Researcher: The target is a PaaI family thioesterase from a Chloroflexota bacterium. The site is a face of beta strands and the loops beside it, and the binder is a 68-residue minibinder.

Target: MHEGVRNPFPSLLGVRVEETRPGYARLRLTVEPGHLDCWGRVHRGLLSAMMDSAVGAALGHLKAERGLGGAPQATIAMDALFLASAAAEEVVAEGRVLALAHPVAFGEALARLPDGTALARASFVFLVGEARRWPTPT

Starting binder: MSRRIEIRLRLSDGPILARIDLRENPDGTVDVEFTFDNGDRSSFTIPGDRIDRYIAMLQRVAERQRRQ

Co-folded model of the target and the binder:
Amino acid sequence: MHEGVRNPFPSLLGVRVEETRPGYARLRLTVEPGHLDCWGRVHRGLLSAMMDSAVGAALGHLKAERGLGGAPQATIAMDALFLASAAAEEVVAEGRVLALAHPVAFGEALARLPDGTALARASFVFLVGEARRWPTPT
Amino acid sequence: MSRRIEIRLRLSDGPILARIDLRENPDGTVDVEFTFDNGDRSSFTIPGDRIDRYIAMLQRVAERQRRQ
């Protein structure tokens, strides 16, 4: 069985998975200098990537539960609200799927500090492709 | 309360989303029905305080497709 690259951008950023289940995911990142904006605060682009990854992971597990494992997915719309700016050592993102009605899914995410302080919220629309049996990636 | 929204949105290589019907439920959720141009239908339920955001997001995608 060959493994393919599955999530290169979140991995490049250093995002780690803490919990996943169908329709939910929580991700964590240890903040490094490359994650900051020029004012020393966590970059909003990083928060956006973490939120997208969290909902994407939540959707991936929900797809598997619903017999859509292997179906491709892509974010087609994201609305983000940036609520606070912070210098921080860690950031958490939680993602939830609100509905999966093929070929769309709707999700929401929260990026926050470990203490619960909200940094950003976002809403997502995903496209979900057709389920099919793919050869194991090589 | 119910609403009907006409739209033209290509979500995949398949049929075009042509209509969205919304019906509010007593518990605050909204039943949503998509109708595609080939007659296919798909439905789901979503929290009512979220629905307008998602409709607006879909409408913006549809508008962008028309301008291409």

Modeller: Every structure and outcome here comes from computation, so each is a plausible prediction that no measurement has verified. The baseline is the best design so far, and each swap changes the binder.

Researcher: Binder Ser2, in the first strand, has no steady hold on the target. What's the binding verdict on S2R?

Modeller: Indifferent: no real change is predicted, so the baseline stays. The arginine finds no partner either.

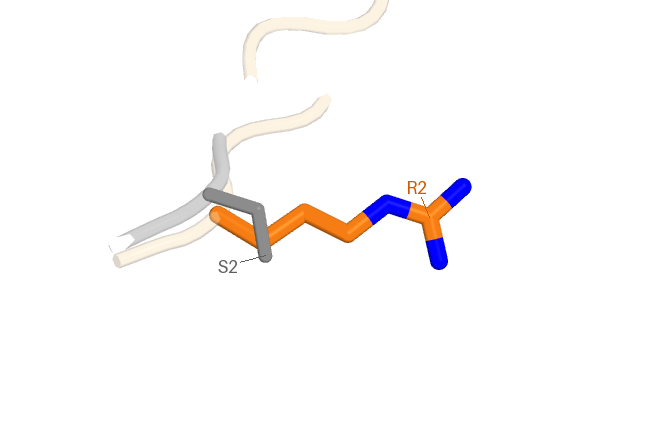
S2R, with no target residue near enough to draw; close-ups show old side chains gray, new ones orange and target residues blue. The close-ups each come from a single predicted structure, whose polar contacts are dashed; the text goes by what most predictions agree on, which may be fewer bonds.

Researcher: Binder Leu11, in a loop, rests on target Pro103, Val104 and Leu127. On the helix, Arg50 touches target Leu98 and pairs with Glu108, while Tyr54 lies against target Leu98, Phe106 and Ser123 and hydrogen-bonds to the Gly107 backbone. Is L11I+R50I+Y54L favorable or unfavorable?

Modeller: Unfavorable in the prediction, and no reliable binding position emerges. The new side chains can form neither the salt bridge nor the hydrogen bond, which may be why, though the swaps can't be separated.

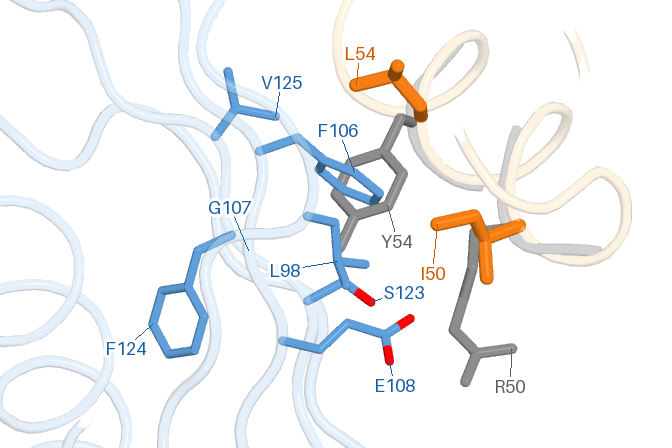
Y54L and R50I with target Leu98, Phe106, Gly107, Glu108 and Ser123.

Researcher: Binder Ser12 in the loop, Ala18 in the second strand and Glu63 on the helix all lack steady target contacts. Give me a call on S12P+A18L+E63D: keep, cut or indifferent?

Modeller: Keep; predicted binding improves, and this becomes the baseline. Pro12 settles against target Leu127, while Leu18 and Asp63 make no lasting contact. Proline may stiffen the loop as well as add nonpolar surface, but the credit belongs to the set.

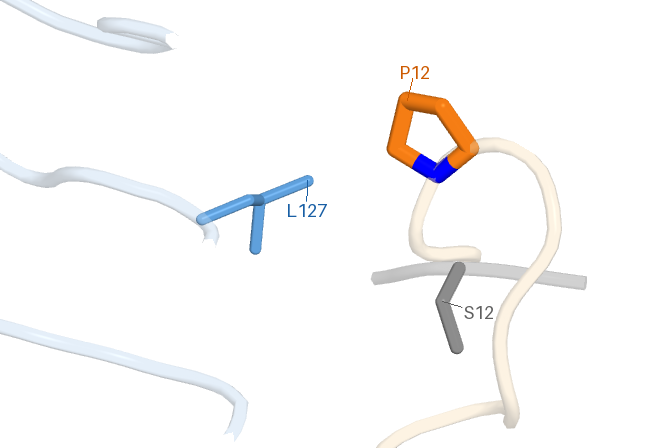
S12P beside target Leu127.

Researcher: Binder Val32, in the third strand, doesn't engage the target. Is the V32A variant a stronger binder than the baseline, or a weaker one?

Modeller: Neither; it is expected to bind about equally. Alanine also stays clear of the target, and we retain valine.

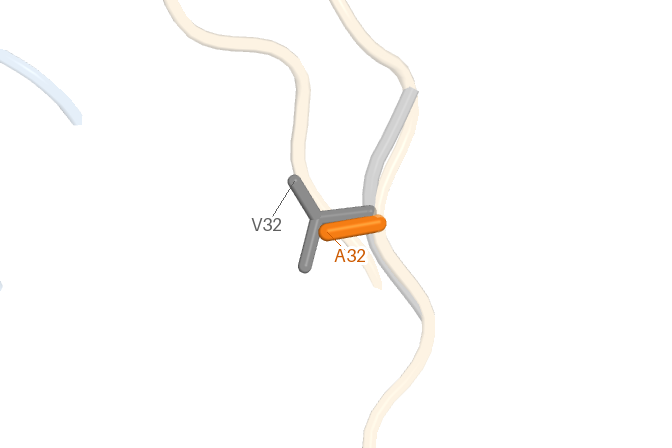
V32A, with no target residue close enough to show.

Researcher: Further along that strand, binder Phe36 leans on target Pro103. What does F36E do to binding?

Modeller: It strengthens predicted binding and joins the baseline. Glu36 still touches Pro103 and adds a hydrogen bond to target His102. Binder Phe34 also gains target Ala101 and Tyr54 closes on target Gly107, though Arg50 leaves target Leu98. A carboxylate can accept a hydrogen bond from histidine, which probably suits this loop better than a phenyl ring does.

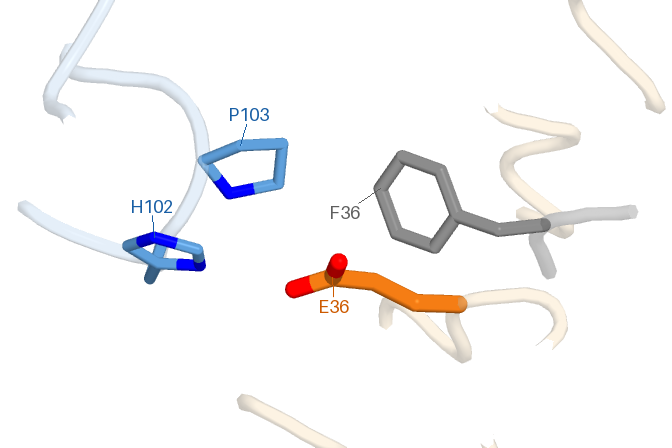
F36E with target His102 and Pro103.

Researcher: Binder Pro12 now rests on target Trp134, Glu36 holds target His102 and Pro103, and Tyr54 has added a hydrogen bond to target Ser123. Does P12S+E36D+Y54L make the binder less effective?

Modeller: Yes, far less effective by prediction, with no dependable placement on the target. Aspartate may be too short to reach the histidine, leucine lacks tyrosine's ring and hydroxyl, and serine loosens the loop. Any of these could contribute.

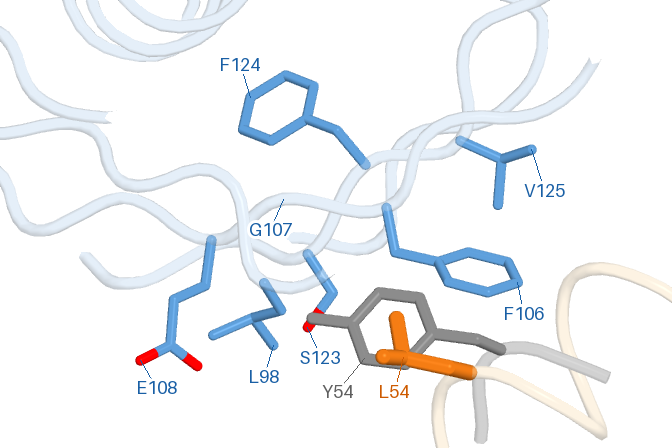
Y54L with target Leu98, Phe106, Gly107 and Ser123.

Researcher: Binder Ile46, in the fourth strand, sits against target Leu98. What's the verdict on I46L?

Modeller: Indifferent: computed binding hardly moves, so isoleucine stays. Leucine covers the same Leu98, although binder Tyr54 loses its packing against target Gly107. Either nonpolar shape seems to serve.

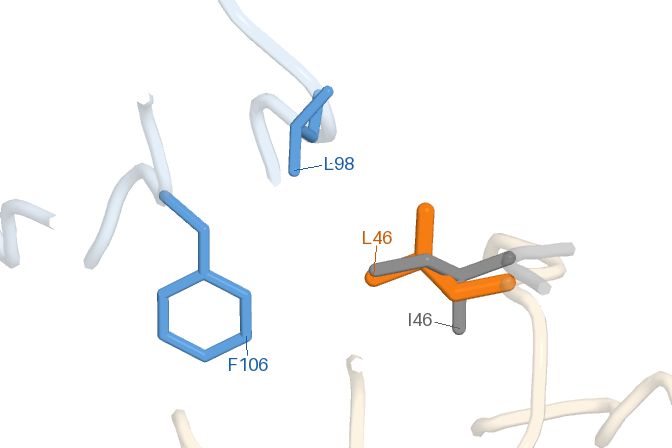
I46L near target Leu98 and Phe106.

Researcher: Binder Phe34, in the third strand, covers target Ala101, Val104 and Phe106. Glu36 bonds to target His102, and Arg53 on the helix touches target Ser123. Is F34V+E36L+R53E favorable or unfavorable?

Modeller: Strongly unfavorable in the model, which can't place the binder with confidence. Valine probably underfills the nonpolar patch, leucine can't bond to the histidine, and the helix takes a charge reversal at the same time.

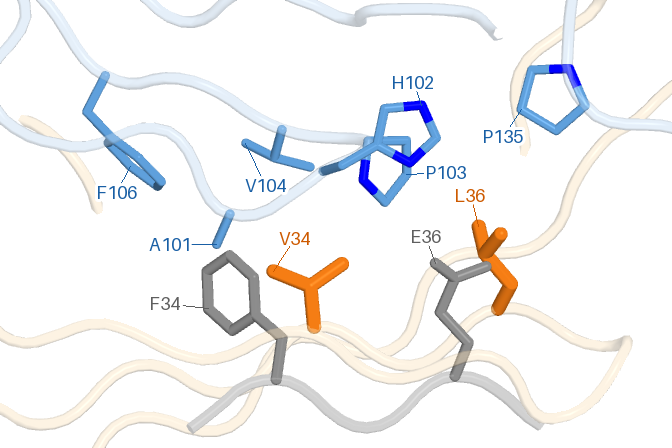
F34V and E36L with target Ala101, His102, Pro103, Val104 and Phe106.

Researcher: Take binder Phe34 and Glu36 again, with those same contacts, plus Arg60 on the helix, which forms a salt bridge with target Asp79. Keep, cut or indifferent on F34A+E36R+R60Q?

Modeller: Cut; predicted binding worsens sharply. Ala34 only grazes target Ala101, Arg36 just brushes target Glu130, and Gln60 holds nothing. Binder Leu58 gains target Val104, but Ser42 loses its hydrogen bond to the target His102 backbone. Giving up aromatic packing and polar anchors together likely explains the drop.

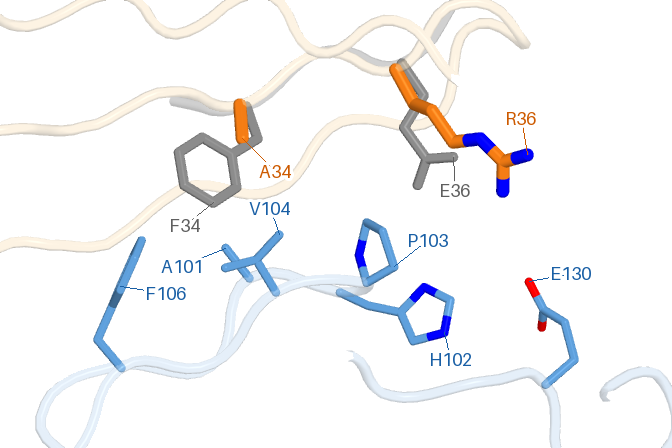
F34A and E36R with target Ala101, His102, Val104, Phe106 and Glu130.

Researcher: Binder Phe44, in the fourth strand, lies over target Ala99, Ala101 and Phe106. On the helix, Ile51 skims target Phe106 and Arg60 pairs with target Asp79. Is F44E+I51Y+R60K stronger or weaker than the baseline?

Modeller: Weaker, as modelled. Glu44 forms a salt bridge with target Arg66, touches Ala99 and Leu100, and bonds to the Leu100 backbone. Binder Ile55 and Leu58 pick up target Phe106 and Val104, respectively, but Tyr51 and Lys60 have no steady partners. The gains apparently don't repay the lost ring and the lost Asp79 pairing.

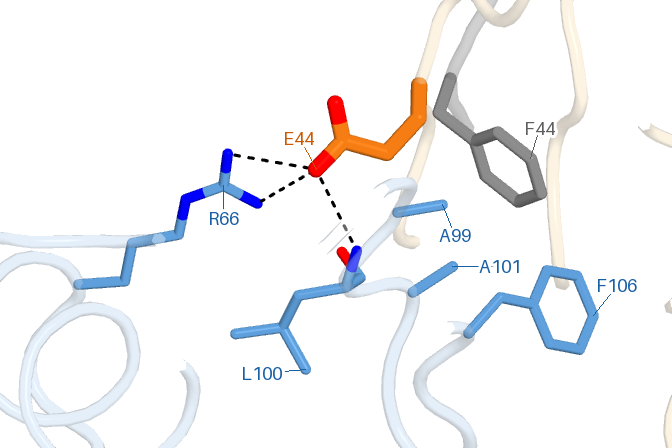
F44E with target Arg66, Ala99, Leu100, Ala101 and Phe106.

Researcher: Binder Arg8, in the first strand, has no regular target contact, and Arg50 pairs with target Glu108. What does R8Y+R50I do to binding?

Modeller: It greatly weakens predicted binding, leaving no trustworthy arrangement of the complex. The lost salt bridge is the visible suspect, though Tyr8 could also disturb the binder itself.

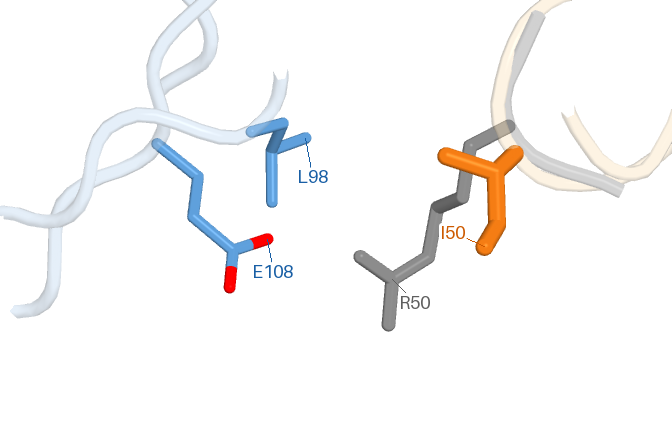
R50I with target Leu98 and Glu108.

Researcher: Binder Arg53 touches target Ser123, and Arg60 pairs with target Asp79. Does R53K+R60Y make the binder less effective?

Modeller: Yes, the prediction is far worse, and the binder has no convincing position. Lysine preserves the charge at 53, whereas tyrosine can't form a salt bridge, so I suspect position 60 more, without being able to isolate it.

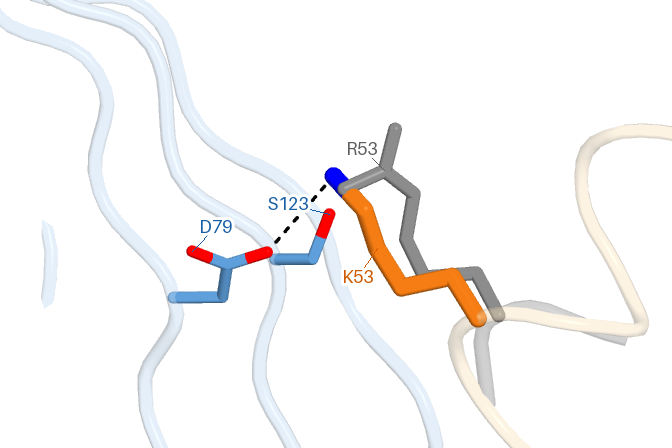
R53K with target Asp79 and Ser123.

Researcher: In the binder's loop, Leu11 rests on target Leu127 and Asp13 brushes target Arg133 and Trp134. Ser42, in the fourth strand, touches target Ala101 and bonds to the His102 backbone. What's the verdict on L11R+D13G+S42G?

Modeller: Unfavorable: much weaker binding is expected, and the docking is uncertain. Arginine brings charge to a nonpolar contact, while the glycines remove side chains and may make the backbone too flexible.

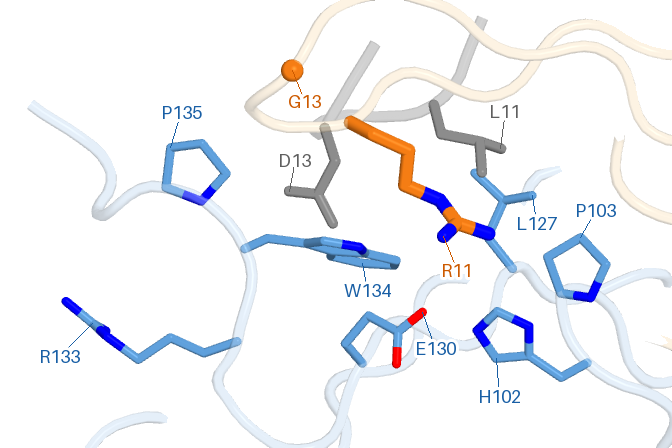
L11R and D13G, laid onto the earlier design's pose, with target Pro103, Leu127, Arg133 and Trp134.

Researcher: With binder Leu11 on target Leu127 and Arg60 on target Asp79, is L11E+R60E favorable or unfavorable?

Modeller: Very unfavorable by prediction, with no reliable bound position. Glu60 would face another negative charge, and Glu11 would put a carboxylate against a hydrocarbon side chain. Both are plausible costs.

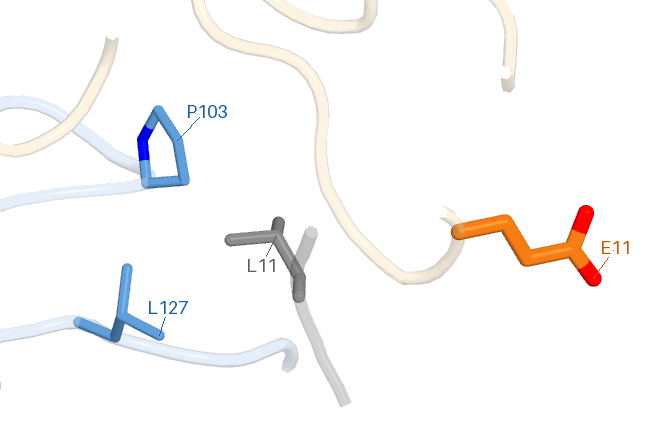
L11E, laid onto the earlier design's pose, with target Pro103 and Leu127.

Researcher: Alongside those same Leu11 and Arg60 contacts, binder Leu58 on the helix lightly touches target Ile76, Val104 and Val125. Your call on L11M+L58F+R60Q?

Modeller: Cut; computed binding falls steeply and the placement is unresolved. Methionine and phenylalanine remain nonpolar but may fit poorly, and glutamine again lacks the charge to pair with target Asp79.

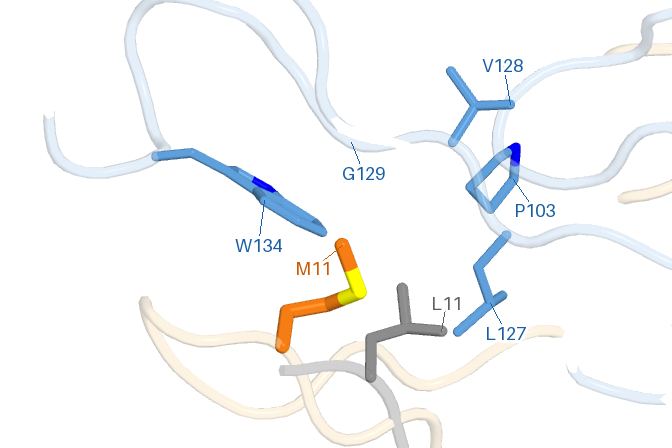
L11M with target Pro103, Leu127 and Trp134.

Researcher: Binder Val30, in the third strand, is out of contact. Arg50 pairs with target Glu108, and Tyr54 covers target Leu98 and Phe106 while bonding to Gly107 and Ser123. Is V30A+R50I+Y54K stronger or weaker?

Modeller: It is predicted to be weaker. Lys54 takes over the Glu108 salt bridge, touches Phe106, and bonds to Ser123 and the backbones of target Gly107 and Phe124. Ile50 meets Leu98, Ile51 gains Phe106, and Ala30 touches nothing. However, binder Ile46 leaves Leu98 and Ser42 loses its bond to target His102. Lysine seems able to replace tyrosine's polar role, but perhaps not its broad ring.

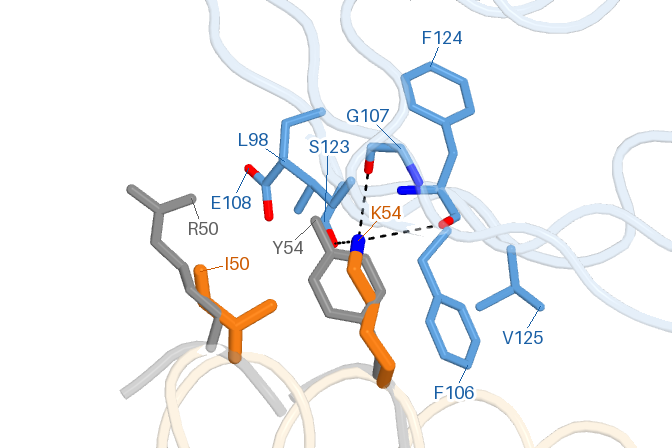
Y54K and R50I with target Leu98, Phe106, Gly107, Glu108, Ser123 and Phe124.

Researcher: Binder Leu11 rests on target Leu127, and Ile51 only skims target Phe106. What does L11A+I51M do to binding?

Modeller: It weakens predicted binding severely, and no clear docking remains. Alanine is probably too short to cover Leu127, although methionine might also upset how the helix sits.

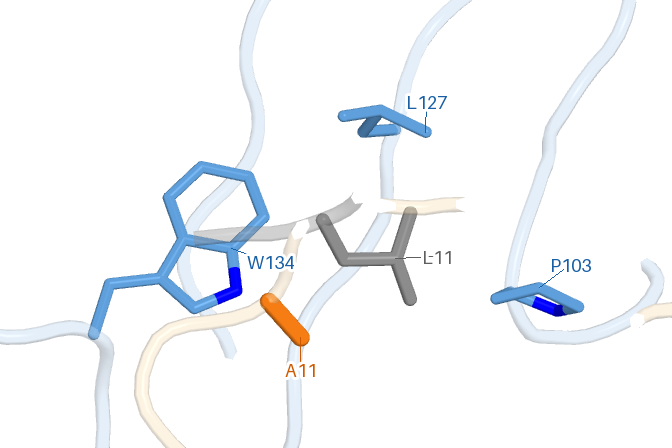
L11A, laid onto the earlier design's pose, with target Pro103, Leu127 and Trp134.

Researcher: Binder Asp52, on the helix, has no steady target contact. Does D52A make the binder less effective?

Modeller: Yes, far less effective in the prediction, even though Ala52 doesn't touch the target either. Binder Leu9 gains target Leu127 and Arg50 regains target Leu98, while Val61 leaves target Ile76 and Glu36 comes close to the like charge of target Glu130. These shifts suggest an indirect effect, but they don't really explain so large a drop.

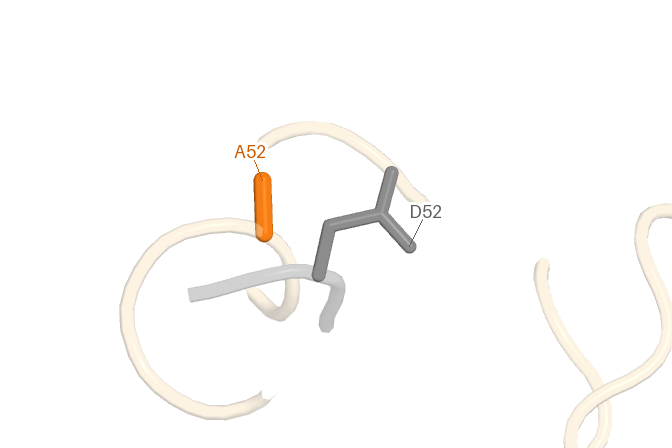
D52A, with no target residue within drawing range.

Researcher: Neither binder Met1, at the start of the chain, nor Asp40, in the fourth strand, has a steady target contact. What's the verdict on M1G+D40K?

Modeller: Favorable: much stronger binding is predicted, and both swaps enter the baseline. Lys40 lies against target His102 and forms a salt bridge with target Glu130. Gly1 touches nothing, and binder Glu36 slips off target Pro103. Turning a negative charge positive near Glu130 is the likely reason, though no variant tests D40K alone.

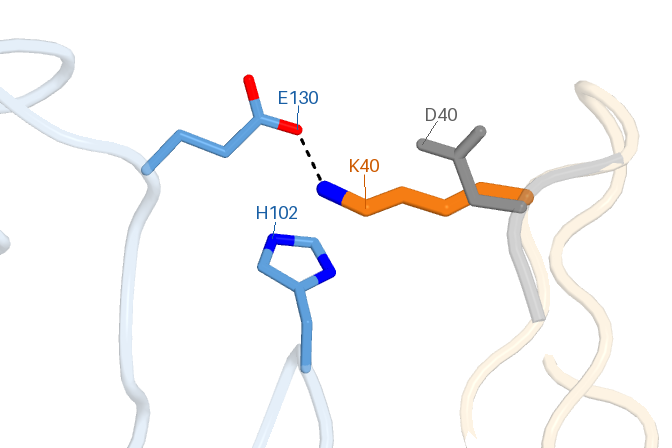
D40K with target His102 and Glu130.

Researcher: Which design comes out best overall?

Modeller: That one, carrying M1G+S12P+A18L+F36E+D40K+E63D. Its modelled interface is confident, and its predicted binding is far better than the starting design's.

Final binder: GSRRIEIRLRLPDGPILLRIDLRENPDGTVDVEFTEDNGKRSSFTIPGDRIDRYIAMLQRVADRQRRQ

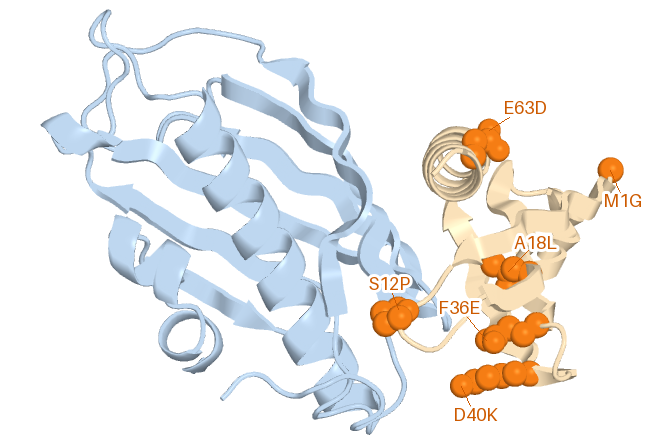
The whole final complex, with the target pale blue, the binder pale orange and side chains that differ from the start as orange spheres.

Researcher: So what does this target want from a binder?

Modeller: The predictions favor a nonpolar center with matched polar groups around it. Binder Phe34 and Phe44 lay rings over the patch around target Ala101 and Phe106, and Tyr54 adds a ring that also bonds to the target Gly107 backbone. Isoleucine or leucine at 46 covers target Leu98. Met57, which no variant changes, spans the strands around target Met78 and Phe124, with Val61 on target Ile76. At the target's loops, binder Leu11 and Leu18 meet Pro103, Leu11 also covers Leu127, and Pro12 meets Trp134.

Around that center, they favor positive side chains facing the target's acids: Lys40 for Glu130, Arg50 for Glu108 and Arg60 for Asp79, where a lysine fails to hold the pairing. Target His102 takes hydrogen bonds from binder Glu36 and Ser42.

They argue against shrinking the aromatic residues, replacing Leu11 or removing those salt bridges, although that evidence comes from combined swaps. They also favor leaving binder Asp52 in place, since a residue can matter without touching the target.